Mutating a nanobody against a phytoplasma DUF2963 protein

The target is a DUF2963 domain-containing protein from Paulownia witches'-broom phytoplasma.

Target sequence: MYSYDGKTIYSITEYDSKTRNLIKKTLYYSNGKISYITEYNPQTGNEIKYIAYKKDGKTIDSIIEYDPQIENRTKYTLYNSDGTIKMVQTF

Starting nanobody, numbered sequentially along the chain: QVQLQESGGGLVQAGGSLRLSCAASGRTSLLLSAGWFRQAPGKEREFVATIGLLSGDTYYTDSVKGRFTISRDNAKNTVYLQMNSLKPDDTAVYYCAAHRRPGYDYDNEDFYDYWGQGTQVTVSS

Computed backbone of the complex, before any changes:
């Protein structure tokens, strides 16, 4: 069996029940807290948003947003540990 | 998609220095982070250093702090690892790694999408 069975990494993938298209993927840190969330455009299958969390699984580290029709970055937001914005870059 | 190529490895005496380079090609505008992992014979690959390609933020494993410096040249799509005060324990294959996703789990190799072939660093006593 080829897997990461020796590692404590979990992921959950969610699909639209009618279309069976991917809508969301959640990955967890080895400590069981949320590491990142990816949201998808169910019509195109493209990533539209990526949210990365700090190790506490509560504080957002950064967000990437994408064009819903083509997989181009449109915005990158980086946060300080206190939740204030450290940096924003548009594309 | 993205190809990574390391260079700069070699044999060096303890106390010496080396500079590793990682040149990226392909769709490099997708990358948000790049860094270095290393693997000694018979050991698991371990995190060394990472740099945010947009933010410039750097992170290091404790055993290399003060001795190694990671840097970037975004115009050349290249990341560097300056390794000073090398010790025999630094002997390993050094891998460049990069990913297109933001994340705070910099020491987890599973977050990196792209990997180089590795370059050998040997530090003799």
């Amino acid at each position: 069996m080829y897997s990461y069975d020796g590692k404590t990494i979990y992921s959950i993938t969610e699909y639209d029940s009618k279309t069976r298209n991917l809508i969301k993927k959640t990955l967890y840190y080895s400590n069981g807290k949320i590491s990142y969330i990816t949201e998808y455009n169910p019509q195109t299958g493209n990533e539209i948003k990526y949210i990365a969390y700090k190790k506490d699984g509560k504080t957002i580290d950064s967000i990437i947003e994408y064009d819903p029709q083509i997989e181009n970055r449109t915005k990158y937001t980086l946060y300080n540990s206190d939740g204030t914005i450290k940096m924003v870059q548009t594309f | 998609q993205v190809q990574l190529q390391e260079s700069g490895g070699g044999l060096v005496q303890a106390g010496g220095s080396l500079r590793l380079s990682c040149a990226a090609s392909g769709r490099t505008s997708l990358l948000l982070s790049a860094g270095w992992f290393r693997q000694a014979p018979g050991k698991e690959r371990e995190f060394v250093a990472t740099i945010g390609l947009l933010s410039g933020d750097t992170y290091y494993t404790d055993s290399v702090k003060g001795r190694f410096t990671i840097s970037r040249d975004n115009a050349k799509n290249t990341v560097y690892l300056q390794m000073n005060s090398l010790k025999p324990d630094d002997t390993a294959v050094y891998y460049c790694a990069a990913h297109r996703r933001p994340g705070y789990d910099y020491d987890n190799e599973d977050f990196y999408d792209y990997w180089g072939q590795g370059t050998q660093v040997t530090v003799s006593s």

All structures and binding outcomes here are computed predictions, not measurements.

Q: What happens when the nanobody has tryptophan in place of Leu30 in CDR1 and phenylalanine in place of Arg101 in CDR3?

A: The design ranks about the same as the start, which remains the parent sequence. Trp30 lies against target Glu71 and Phe101 against target Tyr50, but the start has no reliable placement for comparison.

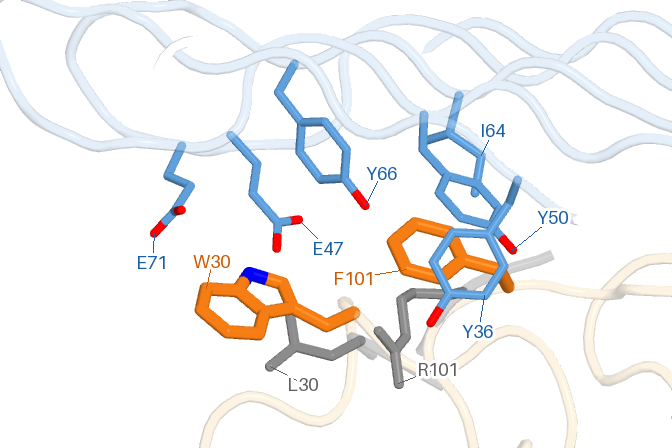
Phenylalanine in place of Arg101 and tryptophan in place of Leu30 (old side chains gray, new orange), with target residues including Tyr50 and Glu71 in blue. Here and below, any dashes link polar atoms that lie close in one sampled model; the text counts only contacts that most of the models share.

Q: What about alanine in place of Ser29 in CDR1 and phenylalanine in place of Tyr104 in CDR3?

A: The ranking is essentially unchanged, and neither is kept. Each removes a hydroxyl. Ala29 hydrogen-bonds to target Arg73 through its backbone, while Phe104 rests against target Lys54, Lys55 and Asp61.

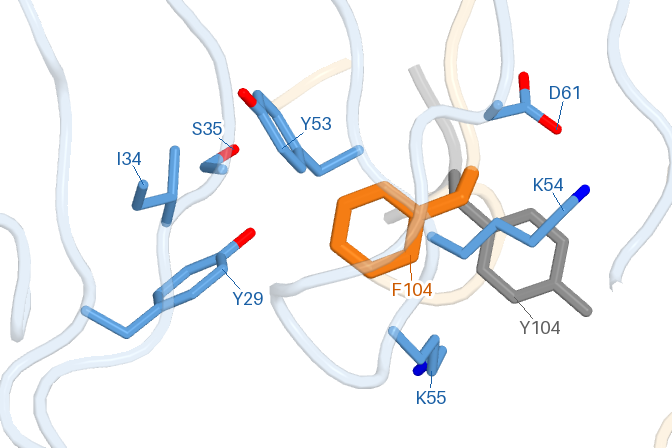
Phenylalanine in place of Tyr104, with target Lys54, Lys55 and Asp61.

Q: How does CDR3 take tryptophan in place of Arg101 and glutamate in place of Asp110?

A: This design ranks about level and is set aside. A large ring and a longer acid leave the nanobody's placement uncertain.

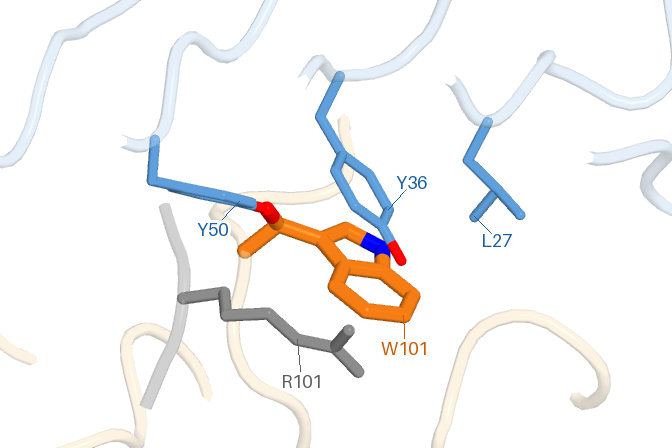
Tryptophan in place of Arg101, with target Leu27, Tyr36 and Tyr50.

Q: What comes of glycine in place of Leu54 in CDR2 and tyrosine in place of Asp110 in CDR3?

A: The pair ranks worse and is dropped. It removes a hydrophobic side chain and a negative charge, but there are no dependable contacts to explain the result.

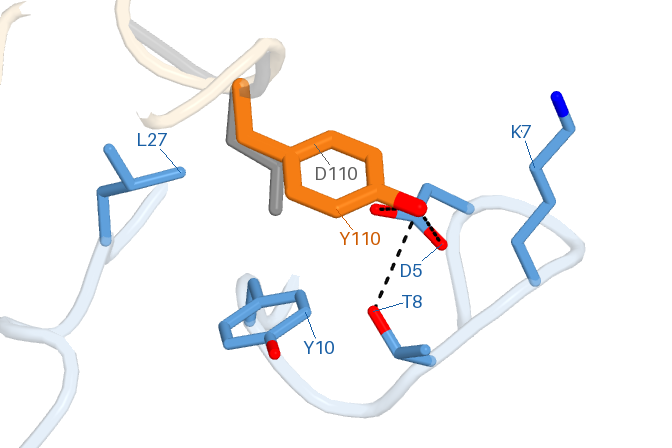
Tyrosine in place of Asp110, with the old nanobody overlaid on the new pose beside target Asp5 and Lys7.

Q: And serine in place of Leu54, with arginine in place of Pro102 in CDR3?

A: This also ranks worse, so the parent sequence stands. Both positions become more polar, though with the placement unresolved the cause is unclear.

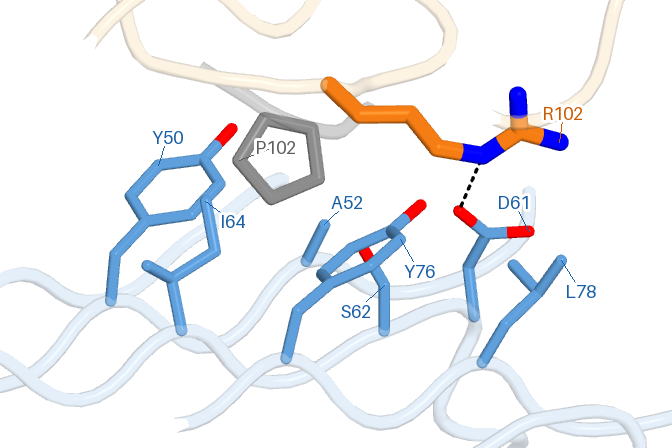
Arginine in place of Pro102, with target Tyr50, Asp61 and Ile64.

Q: What if CDR3 has histidine in place of Arg101 and tyrosine in place of Phe111?

A: The ranking hardly moves, and neither is retained. With these two polar rings, the nanobody still finds no convincing position.

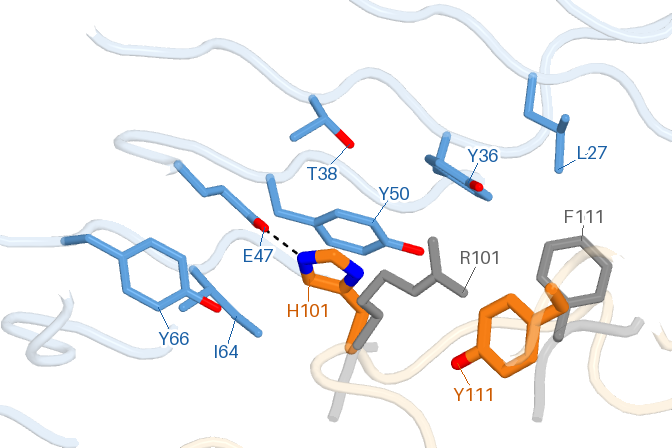
Histidine in place of Arg101 and tyrosine in place of Phe111, with target Leu27, Tyr36 and Tyr50.

Q: How do serine in place of Gly103 and leucine in place of Phe111, both in CDR3, fare?

A: They rank better and enter the parent sequence. The nanobody now has a credible placement, yet neither residue touches the target consistently. The effect may be indirect, with serine restricting the loop's flexibility or leucine altering its packing.

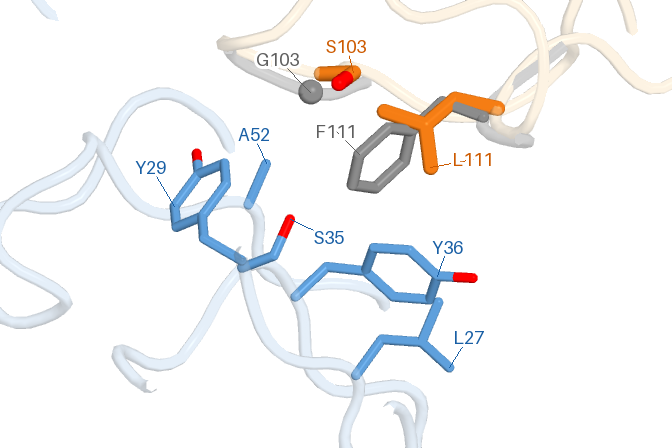
Leucine in place of Phe111 and serine in place of Gly103, with target Leu27, Ser35 and Tyr36.

Q: What follows from threonine in place of Pro102 and asparagine in place of Tyr104?

A: The design roughly ties with the parent sequence and is not kept. Pro102 sits against target Tyr50, Ala52, Ser62 and Ile64, whereas threonine hydrogen-bonds to Ser62 and, through its backbone, Tyr50. Asn104 keeps tyrosine's contact with target Lys54 and Lys55 and adds hydrogen bonds to the target backbone. Nanobody Asp105 loses its salt bridge to Lys55, perhaps offsetting those gains.

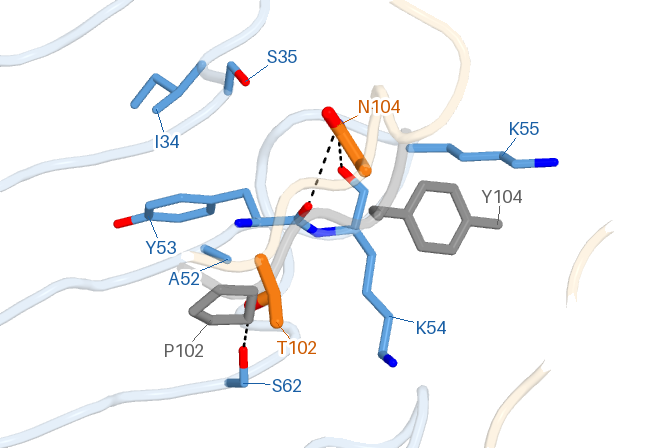
Asparagine in place of Tyr104 and threonine in place of Pro102, with target Tyr53, Lys54 and Ser62.

Q: What about arginine in place of Gly52 in CDR2 and glutamate in place of Asp105 in CDR3?

A: This ranks better, and both are carried forward. Where glycine has no stable contact, Arg52 forms a salt bridge with target Asp61 and leans on target Leu78. Glu105 preserves aspartate's contact with target Tyr29 and salt bridge to target Lys55, and its longer chain also packs against that lysine. The new charge pair is a plausible contributor, but neither mutation is tested alone.

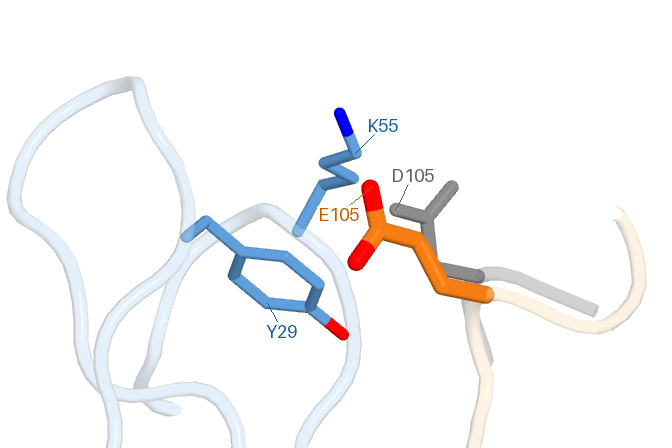
Glutamate in place of Asp105, with target Tyr29 and Lys55.

Q: How does the nanobody fare with asparagine in place of Ser29 and tyrosine in place of Arg52?

A: It ranks far worse, and both are discarded. Position 29 keeps its backbone hydrogen bond to target Arg73. Tyr52 still reaches target Leu78 but, being neutral, loses the salt bridge to target Asp61, a likely cost. Nanobody Pro102 also trades contact with target Ala52 for a backbone hydrogen bond to target Tyr50.

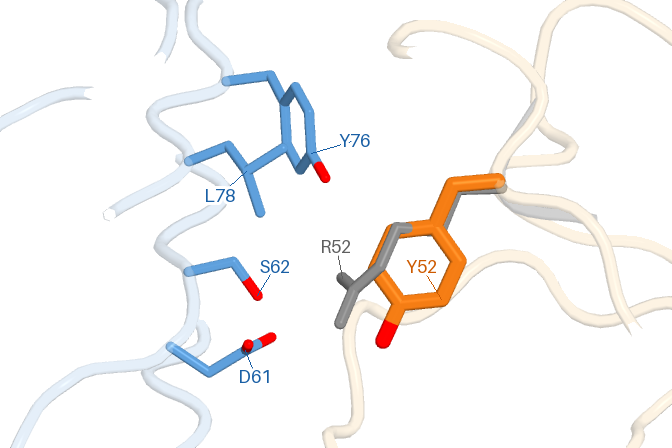
Tyrosine in place of Arg52, with target Asp61 and Leu78.

Q: What happens with isoleucine in place of Leu30 in CDR1 and leucine in place of Ser55 in CDR2?

A: The result ranks far worse and is dropped. In the parent sequence, Leu30 only grazes target Glu71 and Arg73, and Ser55 brushes target Leu78 and Met87. After the mutations the whole placement becomes uncertain, which such light contacts do not explain.

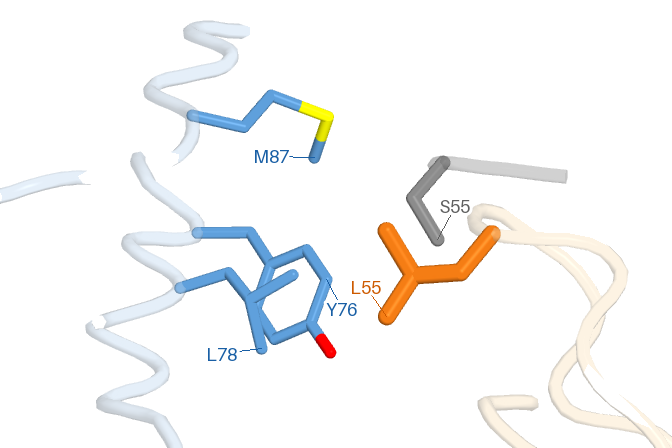
Leucine in place of Ser55, with target Tyr76, Leu78 and Met87.

Q: What does phenylalanine in place of Pro102 do?

A: It ranks better and joins the parent sequence. Proline's packing against target Tyr50, Ala52 and Ile64 gives way to a backbone hydrogen bond to Tyr50. Elsewhere in the nanobody, Leu32 shifts from target Tyr76 to Tyr50, Arg101 gains contact with target Tyr36, and Ser103 hydrogen-bonds to target Ser35. Threonine makes the same backbone bond in a design that only ties, so the benefit may lie in this wider resettling.

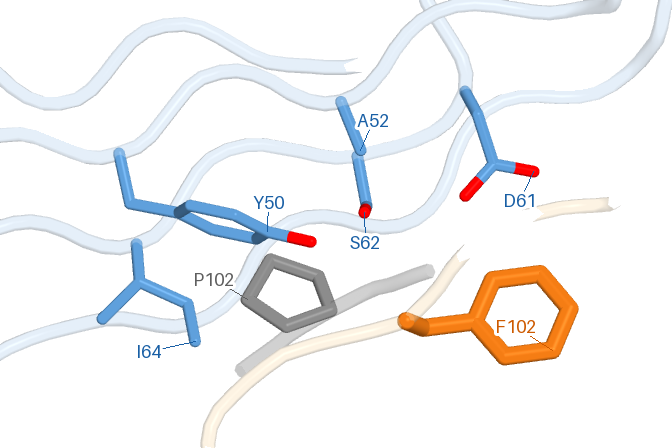
Phenylalanine in place of Pro102, with target Tyr50, Ala52 and Ile64.

Q: And phenylalanine in place of Leu32 in CDR1, with glutamate in place of Asp110?

A: Together they rank far worse and are rejected. Phe32 retains leucine's contact with target Ile64 but exchanges target Tyr50 for Tyr76. Glu110 loses aspartate's salt bridge to target Lys7 while staying near target Asp5, possibly leaving that repulsion uncompensated. Nanobody Leu54 and Glu105 also lose their packing against target Phe91 and Ser30, respectively.

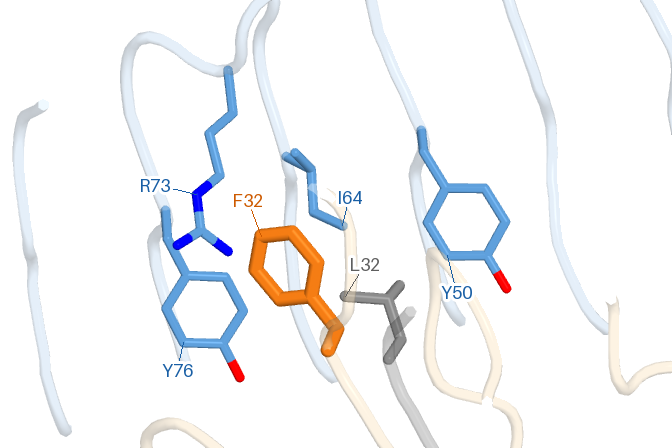
Phenylalanine in place of Leu32, with target Tyr50, Ile64 and Tyr76.

Q: What comes of proline in place of Leu54 and tryptophan in place of Phe102?

A: This design ranks far worse, so the parent sequence stays. Pro54 keeps leucine's contact with target Tyr76 but meets target Met87 instead of Phe91. Trp102 retains the backbone bond to target Tyr50. Nanobody Leu32 slips back to Tyr76, Arg101 leaves target Tyr36, and Arg100 loses its salt bridge to target Glu47. Either proline's rigidity or tryptophan's bulk could be disturbing the fit.

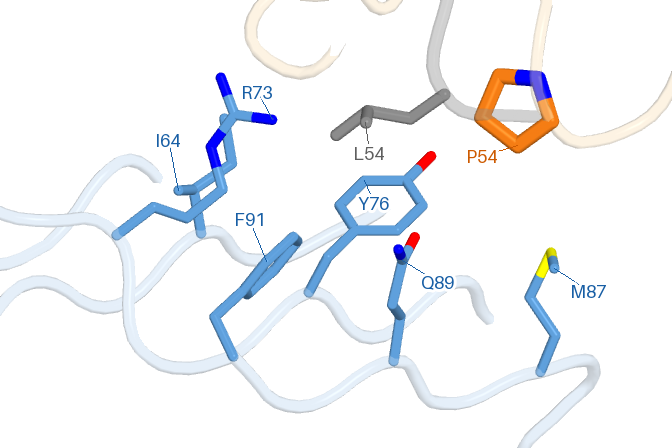
Proline in place of Leu54, with target Tyr76, Met87 and Phe91.

Q: How does arginine in place of Asn108 in CDR3 compare?

A: It ranks about the same and is not adopted. Asparagine just skims target Lys7 and arginine just skims target Ser30, suggesting a peripheral position. Nanobody Leu54 gains contact with target Arg73 without evident benefit.

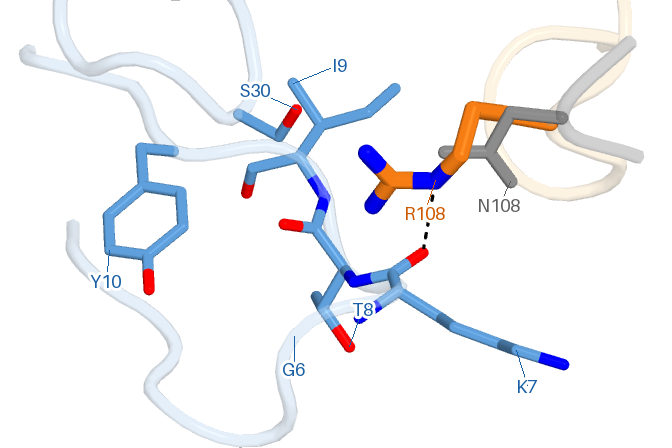
Arginine in place of Asn108, with target Lys7 and Ser30.

Q: What about isoleucine in place of Leu32 and aspartate in place of Arg101?

A: The pair ranks worse and is left behind. Ile32 holds target Ile64 but loses target Tyr50. Asp101 still lies against target Tyr36 and Tyr50, and hydrogen-bonds to Tyr36 instead of Thr38. However, it puts a negative charge beside target Glu47, where arginine makes a salt bridge. These changes may outweigh new contacts elsewhere with target Lys7, Glu71 and Arg73.

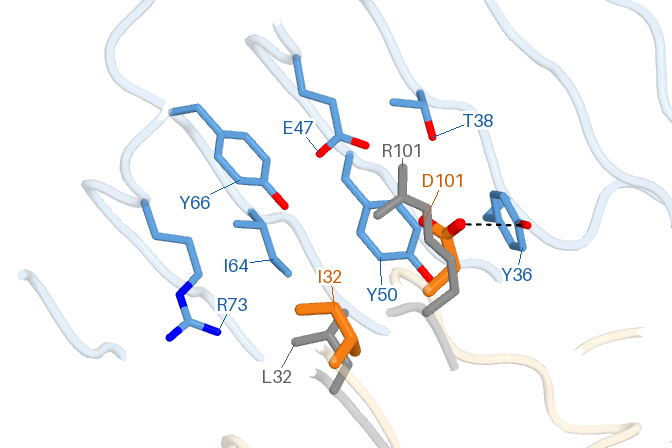
Aspartate in place of Arg101 and isoleucine in place of Leu32, with target Glu47, Tyr50 and Ile64.

Q: What happens with isoleucine in place of Asp57 in CDR2 and tyrosine in place of Arg101?

A: The design ranks better, and both are kept. Position 57 has only glancing contact with target Leu78 and Lys86 either way. Tyr101 gives up arginine's salt bridge to target Glu47 and hydrogen bond to target Thr38, but packs against both, retains target Tyr36 and Tyr50, and hydrogen-bonds to Glu47. Nanobody Leu54 also picks up target Arg73. A ring with a hydroxyl seems to suit this patch, although Ile57 may contribute, and other rings at 101 bring no gain in earlier paired mutations.

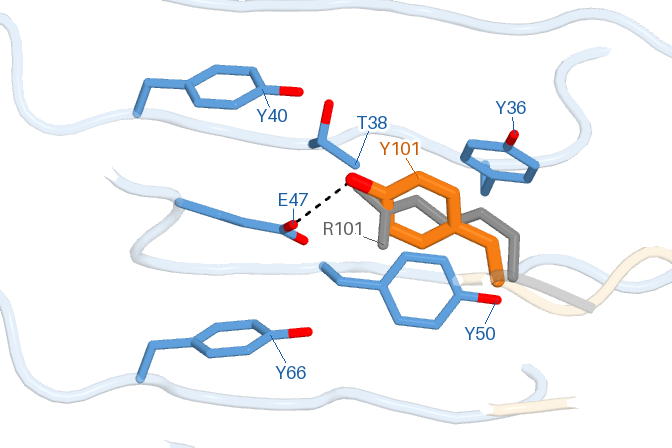
Tyrosine in place of Arg101, with target Tyr36, Thr38, Glu47 and Tyr50.

That design is the best overall, ranking far better than the start, with a confidently predicted interface. It carries the new residues Arg52, Ile57, Tyr101, Phe102, Ser103, Glu105 and Leu111.

Final sequence: QVQLQESGGGLVQAGGSLRLSCAASGRTSLLLSAGWFRQAPGKEREFVATIRLLSGITYYTDSVKGRFTISRDNAKNTVYLQMNSLKPDDTAVYYCAAHRYFSYEYDNEDLYDYWGQGTQVTVSS

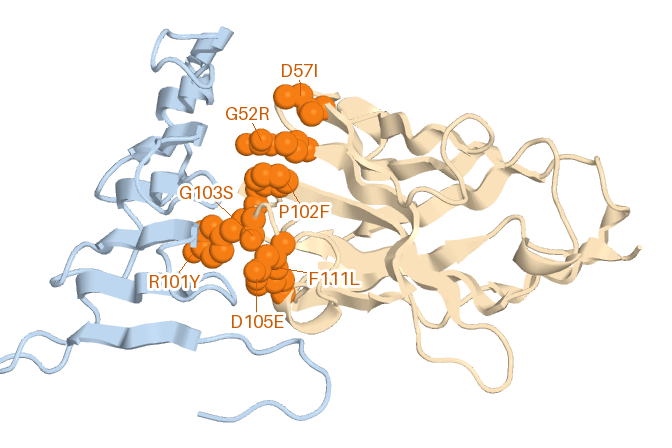
The final complex, with the target pale blue, the nanobody pale orange and side chains that differ from the start as orange spheres.

The predictions favor a binder that covers this target's tyrosine-rich strands with CDR3 and complements the surrounding charges. That means tyrosine at 101 against target Tyr36, Glu47 and Tyr50, phenylalanine at 102, and a small polar residue at 103 for target Ser35. Alongside them, Arg100 pairs with target Glu47 and Glu71, Tyr104 hydrogen-bonds to target Lys54 and Asp61, and Glu105 ends up against target Tyr29 and Ser30. From the other loops, they favor a positive charge at 52 facing target Asp61, and leucines at 32 and 54 against target Tyr50, Ile64, Tyr76 and Phe91.

The predictions disfavor replacing those leucines, removing the charge at 52, or putting an acid at 101, and even the lightly contacting positions 30 and 55 call for care. Each of these warnings comes from paired mutations, so the cost of any single one remains an inference.